The surface this antibody Fv covers on an archaeal nucleoside 2-deoxyribosyltransferase centres on a helix, the short loop after it and the following strand, with the N-terminus and residues near the C-terminus alongside. The structures and binding effects described here are computed, so treat them as plausible estimates, not measurements.

Target sequence: MKKVFIGQAVTGQDIESLKKEMERVYSALSQAGYKPYSTLEEEGRNKFQKAGDWIRHAFETIDKHDIFLAIVRTEHRSEGMLMEIGYVLSKKKKLVLAINKNVKNSYLADVADEVIEWETLDELESKLEKLKI

Starting Fv: VH: EVQLQESGPSLVKPSQTLSLTCSVTGDSIKDKPWSWIRKFPGNKLEYMGYIRDEEDIYYHPSLKSRISITRDTSKNQYYLQLNSVTTEDTATYYCARFGLDYWGQGTSVTVSS VL: DIVLTQSPATLSVTPGDSVSLSCRASQSIIKILHWYQQKSHESPRLLIKYASRLESGIPSRFSGSGSGTDFTLSINSVETEDFGMYFCQQGYDLPLTFGGGTKLEIK

Backbone model:
């Protein structure tokens, strides 16, 4: 079963709401036959005193996964997610971009191997359930 | 409405090959994984494997040396082949969609001399 | 392999009683845990998917809860048609695995 690492902006989000949304994303990927993972599943984020240590840990985790799924909800640019995408591109891992239709100023679609456009969580869930990678 | 139906022999001799067919109606087998599961006497369920396509097939590690799962998309059927069976392979065999939301009726297979 | 441990093995109740069945996973499976009912001579029937999502056509007296490693199936006011075997199943990692089952029987 192919393993999917999910990257997304977390800073400034309502964490409890994001966790609930991600339960639907996890179930959609599981139904499509993939093993989902995101950093929201790690309790040890505060364990790292330096942001650089957290990012290097994320790179090690990405190395253990087959696919990187980037979820982009808004125009906000997450430094962590962009560094992870850069790492993914340099390692020639498959990059899938799930980008909200309202995001208009992003070059990420040009570098992704696959692009999923969505507007509502229902639409995103439906498209991920049918994902073939 | 998705329906699955198993077909094949109910009795197989030890050392022979068990061959089963799953016929699927109401959905296509082309684009999602389809599974085989068995239930032993004593109510133990074992996931045997799936086929999504010819490049994405999973076999349970304990069966890997003697199991084969194949498909024929033109007939909307997929198949189980289990080689070198013993009496410990006596079970009810089910086909199911990968999410295990739709199951066949099951076919009882006895391995006996 | 991810081991699912169901308890109790047998639950004897009178129709109208409310019951809870336990499933514990050997590691976190998030909420990728499903519940099935199997009556004699029938195939398994999906009741609850992803720990708490009631499958279409399943009576509302069935509910599920839990996340991580500890999961519960609840039946509010057991009916005579509810007697049979109940299995949990994890869909998180291969091989997919099942619990040993709980037999719900009439007292």

Numbering is sequential along each chain. Binder residues are marked VH or VL, and unmarked residues belong to the target. Each design is compared with the parent sequence, the best one so far.

What does VL I30T + VL D93I do? The design is a far poorer predicted binder. In the parent, VL Ile30 in CDR-L1 rests against Tyr26 and Glu41, while VL Asp93 in CDR-L3 forms a salt bridge with Lys35. The variant cannot be placed reliably, and either the lost nonpolar surface or the lost charge could be responsible.

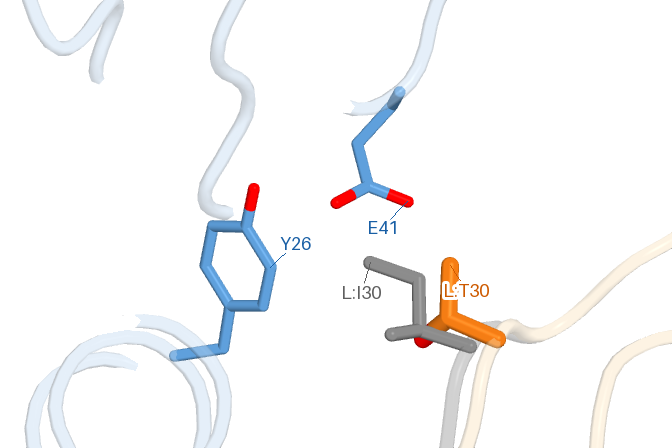
VL I30T overlaid on the parent's pose near Tyr26 and Glu41, with the old side chain gray, the new one orange and target residues blue. These views use one predicted model apiece and draw its polar contacts as dashes; some don't hold up in repeat predictions, and the text doesn't count them.

How does VH Y50F + VL Y50T fare? It scores far below the parent sequence, with no dependable binding geometry. VH Tyr50 only grazes Met1, but VL Tyr50 in CDR-L2 lies against Ser27 and hydrogen-bonds to its backbone. Threonine may be too short to do the same.

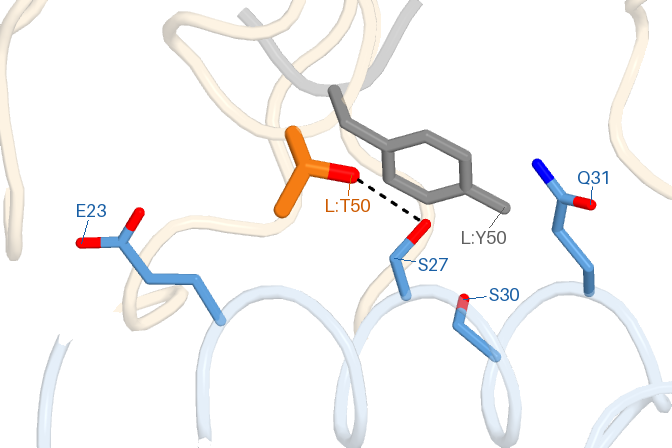
VL Y50T with Glu23, Ser27, Ser30 and Gln31.

What about VL L94V? This substitution is expected to enhance affinity greatly and is carried forward. The shorter CDR-L3 side chain still meets Met1. Elsewhere, VH Arg52 gains contact with Tyr34, and VL Tyr50 reaches Ser30 and hydrogen-bonds to the Gln31 backbone. Trimming the side chain may let the Fv settle more closely.

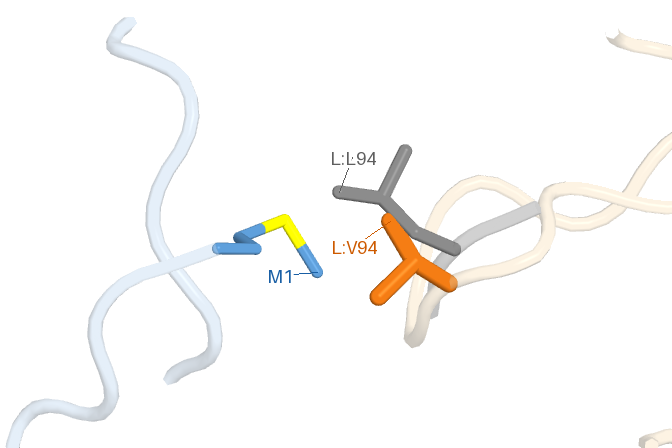
VL L94V beside Met1.

What follows from VL I30M + VL Y92Q? A much weaker binder is expected, and its placement is uncertain. Flexible methionine replaces the branched side chain against Tyr26 and Glu41, while glutamine removes the CDR-L3 ring that lies along Lys35. Either could loosen the fit.

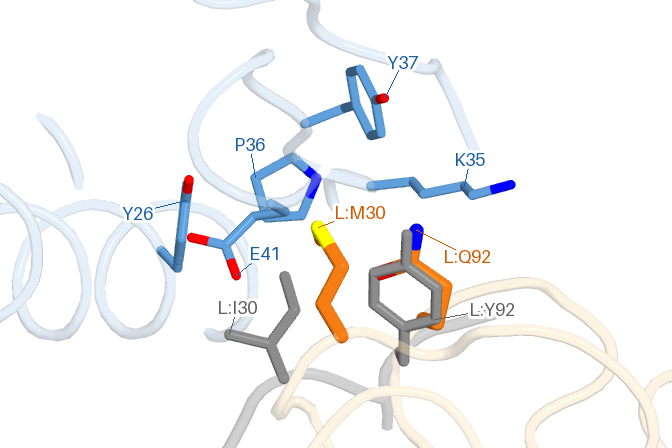
VL I30M + VL Y92Q among Tyr26, Lys35, Pro36, Tyr37 and Glu41.

How does VL G91S + VL Y92F compare? It scores far below the parent. VL Ser91 hydrogen-bonds to Ser30, which glycine only brushes, and VL Phe92 stays against Lys35, but VL Ile32 loses contact with Pro36. Perhaps the loops shift: an added hydrogen bond need not improve an interface.

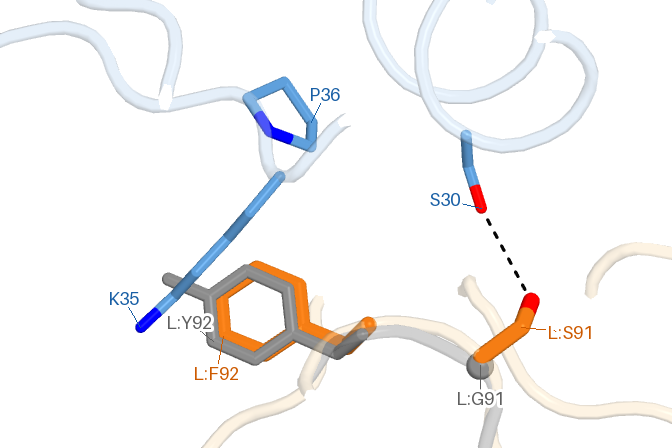
VL G91S + VL Y92F with Ser30, Lys35 and Pro36.

What happens with VH P33L + VL S52N? The design is a better predicted binder and becomes the parent sequence. In CDR-H1, leucine skims Ala32 and Gly33, where proline skims only Ala32. VL position 52 makes no lasting contact in either form. VH Arg52 gains packing against Lys132 but gives up its packing against Tyr34 and a hydrogen bond to the Gly33 backbone. These exchanges do not clearly explain the gain.

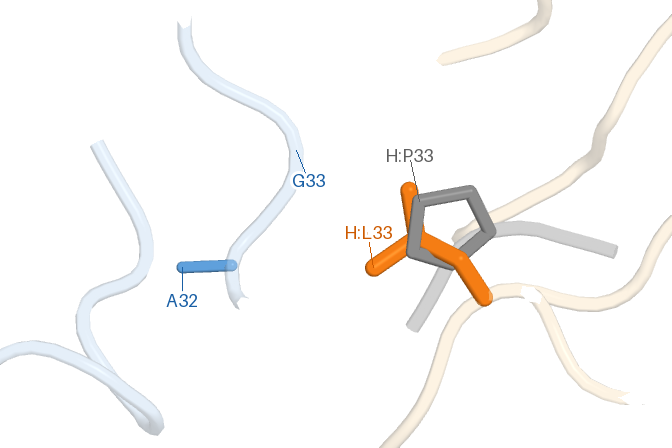
VH P33L beside Ala32 and Gly33.

And VH R52W + VH F98S? The pair is expected to reduce affinity sharply, and no trustworthy complex emerges. VH Arg52 in CDR-H2 hydrogen-bonds to Tyr34 and the Ala32 backbone, a pattern tryptophan is unlikely to copy. VH Phe98 in CDR-H3 covers Gly33, whose lack of a side chain lets a ring lie close. Serine offers little such cover.

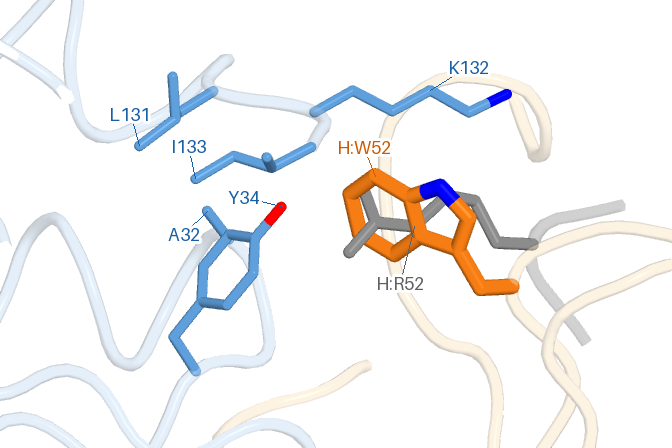
VH R52W with Ala32, Tyr34, Leu131, Lys132 and Ile133.

What is the effect of VL I32T? It yields a far poorer predicted binder with no reliable orientation. VL Ile32 in CDR-L1 sits against Ser30 and Pro36. Threonine is also branched but is smaller and polar, which suggests that this spot needs nonpolar bulk.

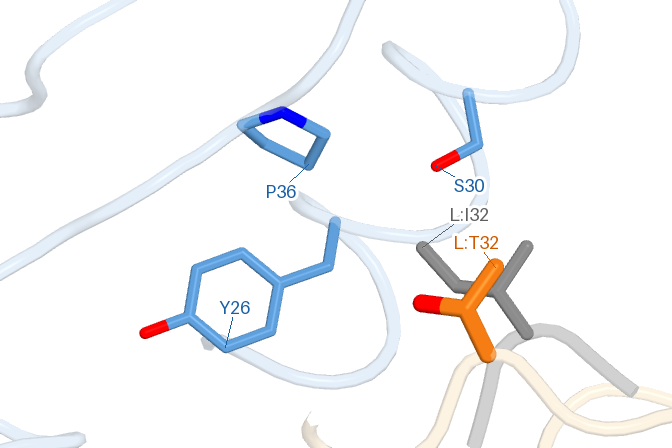
VL I32T with Tyr26, Ser30 and Pro36.

Where does VH F98N + VL D93L land? It scores far below the parent, and its contacts cannot be read with confidence. The ring over Gly33 and the charge paired with Lys35 disappear together, so their costs cannot be separated.

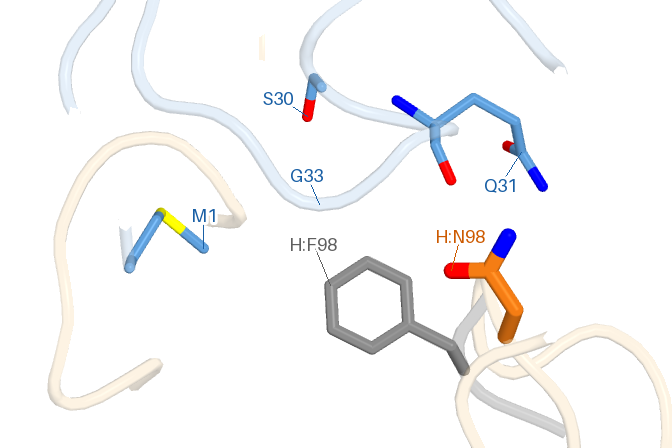
VH F98N overlaid on the parent's pose, with Met1, Ser30, Gln31 and Gly33.

What does VH K30D + VL K31R bring? The design is expected to be a weaker binder. Arginine preserves the packing and salt bridge that VL Lys31 in CDR-L1 makes with Glu23, and VH position 30 has no steady contact before or after. The contacts leave this decline unexplained.

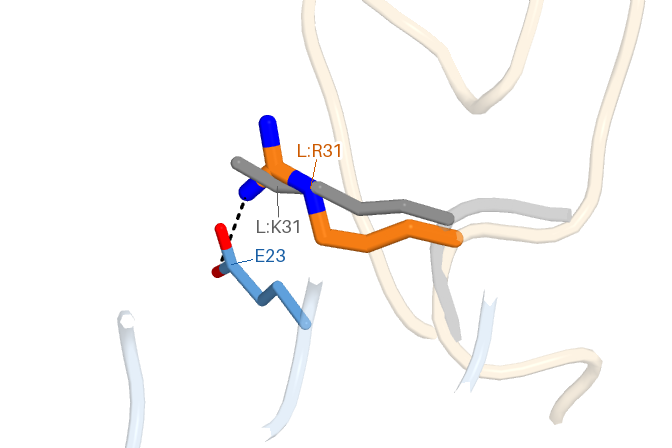
VL K31R beside Glu23.

How does VL I30V do? It is a much poorer predicted binder. Valine, one carbon smaller, still meets Tyr26 but no longer Glu41, so isoleucine's extra reach appears to matter.

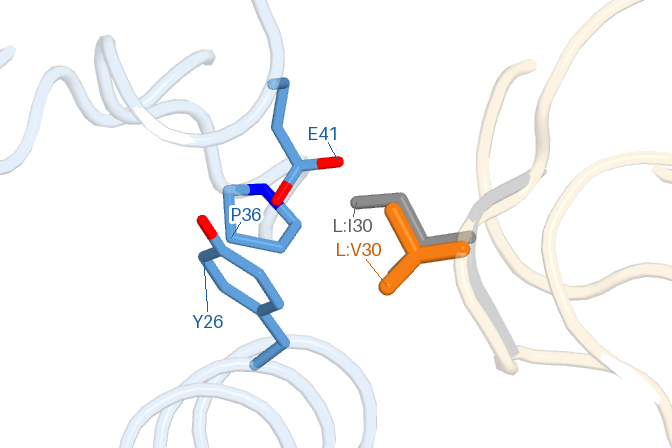
VL I30V with Tyr26, Pro36 and Glu41.

What about VL I30M alone? It scores below the parent. Methionine touches both Tyr26 and Glu41, as isoleucine does, which may be why it costs less than valine. The remaining loss could reflect its greater flexibility or different shape.

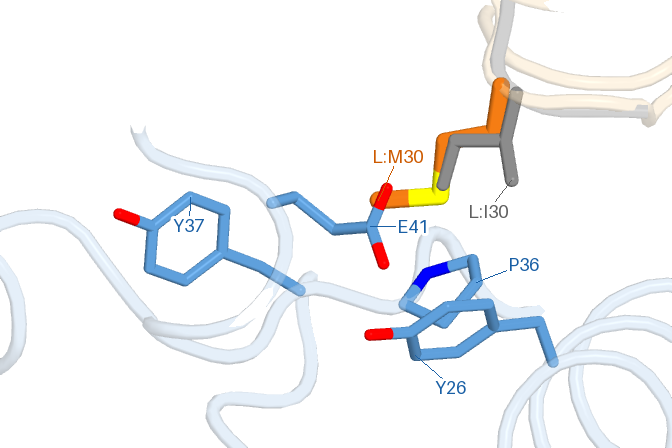
VL I30M with Tyr26, Pro36, Tyr37 and Glu41.

What comes of VH F98G + VL I30F? These substitutions are expected to reduce affinity greatly and leave the binding mode unresolved. Glycine strips away the side chain covering Gly33, while phenylalanine may be too bulky beside Tyr26 and Glu41.

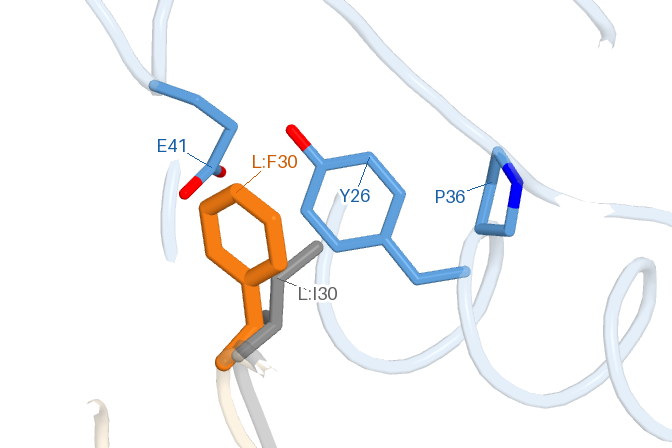
VL I30F overlaid on the parent's pose, with Tyr26, Pro36 and Glu41.

How does VH Y50H + VL Y50E turn out? The result is a far poorer predicted binder. VL Glu50 still touches and hydrogen-bonds to Ser27 but lacks tyrosine's bonds to Gln31, and VH His50 loses faint contacts with Met1 and Gly33. VL Arg53 also loses its bond to Ser27, and VL Ile32 trades Pro36 for Tyr26, suggesting a shifted grip on the helix.

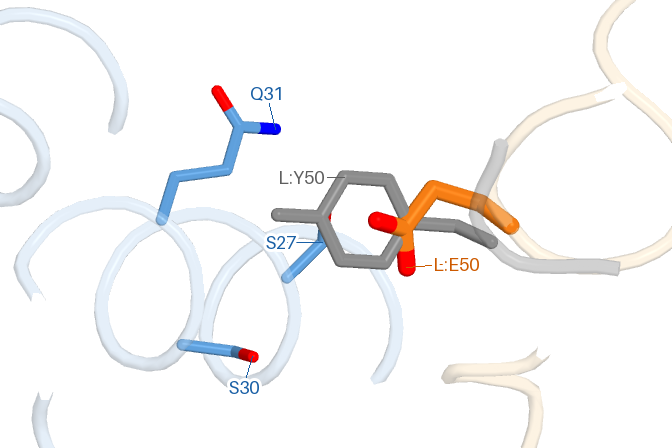
VL Y50E with Ser27, Ser30 and Gln31.

What does VH R52L + VL K31L change? A weaker binder is expected. VH Leu52 cannot make arginine's hydrogen bonds to Ala32 and Tyr34, and it hardly reaches Lys132. VL Leu31 touches Glu23 and now Tyr26 but forfeits the salt bridge. Nonpolar contact apparently does not repay the lost polar interactions.

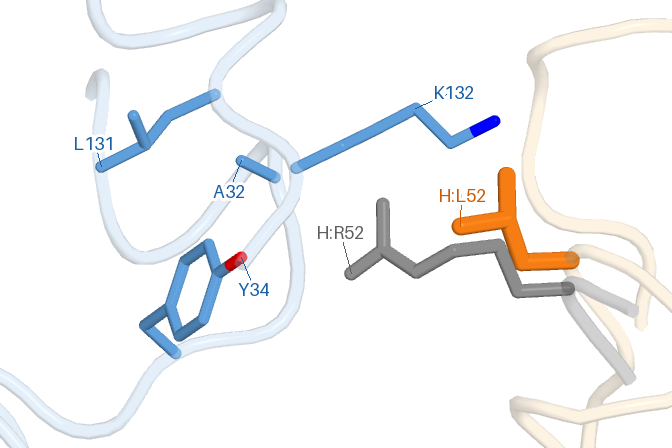
VH R52L with Ala32, Tyr34, Leu131 and Lys132.

How does VH G99T + VL G91P fare? It scores above the parent, and both substitutions are kept. In CDR-H3, threonine sits against Gln31, which glycine only grazes. VL Pro91 keeps glycine's light touch on Met1 and Ser30. Added packing or stiffer loops may outweigh two losses: the VH Arg52 contact with Lys132 and a VL Tyr50 hydrogen bond to Gln31.

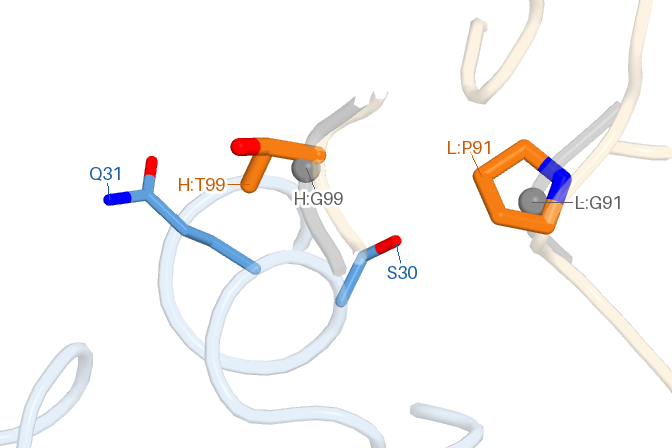
VH G99T + VL G91P with Ser30 and Gln31.

What happens with VH D56R + VL D93Q? The design is expected to be a much weaker binder and has no convincing placement. VH Asp56 in CDR-H2 makes no steady target contact, whereas VL Asp93 pairs with Lys35. Neutral glutamine cannot keep that salt bridge, a plausible cause, though the VH charge reversal may contribute.

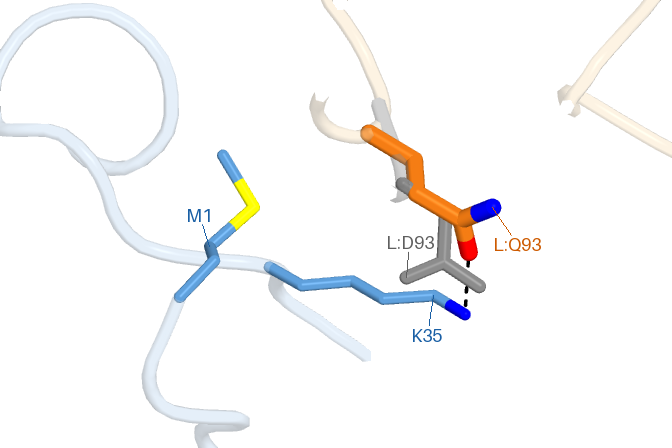
VL D93Q with Met1 and Lys35.

The best design overall carries VH P33L + VH G99T + VL S52N + VL G91P + VL L94V. It is a far better predicted binder than the starting Fv, and its confidently modelled interface includes a salt bridge between VH Asp53 and Lys132.

Final Fv: VH: EVQLQESGPSLVKPSQTLSLTCSVTGDSIKDKLWSWIRKFPGNKLEYMGYIRDEEDIYYHPSLKSRISITRDTSKNQYYLQLNSVTTEDTATYYCARFTLDYWGQGTSVTVSS VL: DIVLTQSPATLSVTPGDSVSLSCRASQSIIKILHWYQQKSHESPRLLIKYANRLESGIPSRFSGSGSGTDFTLSINSVETEDFGMYFCQQPYDVPLTFGGGTKLEIK

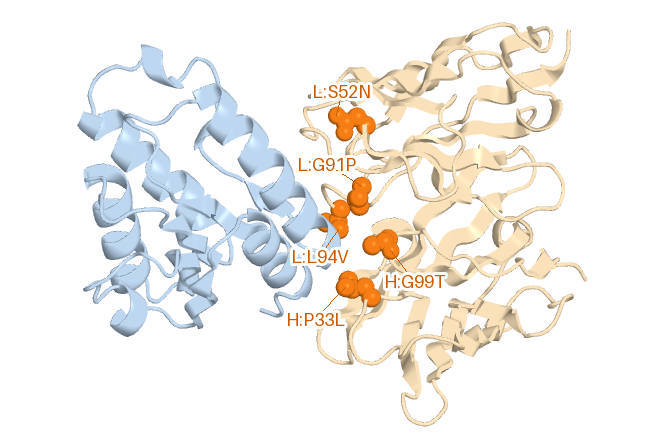
The whole final complex, with the target pale blue, the binder pale orange and side chains that differ from the start as orange spheres.

For this target, the predictions favor closely sized nonpolar side chains: isoleucine at VL 30 against Tyr26 and Glu41, isoleucine at VL 32 against Ser30 and Pro36, and valine at VL 94 against Met1. These preferences are the best supported, because single substitutions test them.

On the less direct evidence of paired substitutions, they favor rings at VH 98 over Gly33 and at VL 92 along Lys35, and tyrosine at VL 50 to bond with the helix backbone. They also favor VH Arg52 as a hydrogen-bond donor to Ala32, VL Lys31 opposite Glu23, and VL Asp93 opposite Lys35. VH Thr99 against Gln31 is favored together with VL Pro91, as is VH Leu33 with VL Asn52. The predictions argue against shrinking or reshaping the two isoleucines, removing the interface rings, or neutralizing the charges that face Glu23 and Lys35.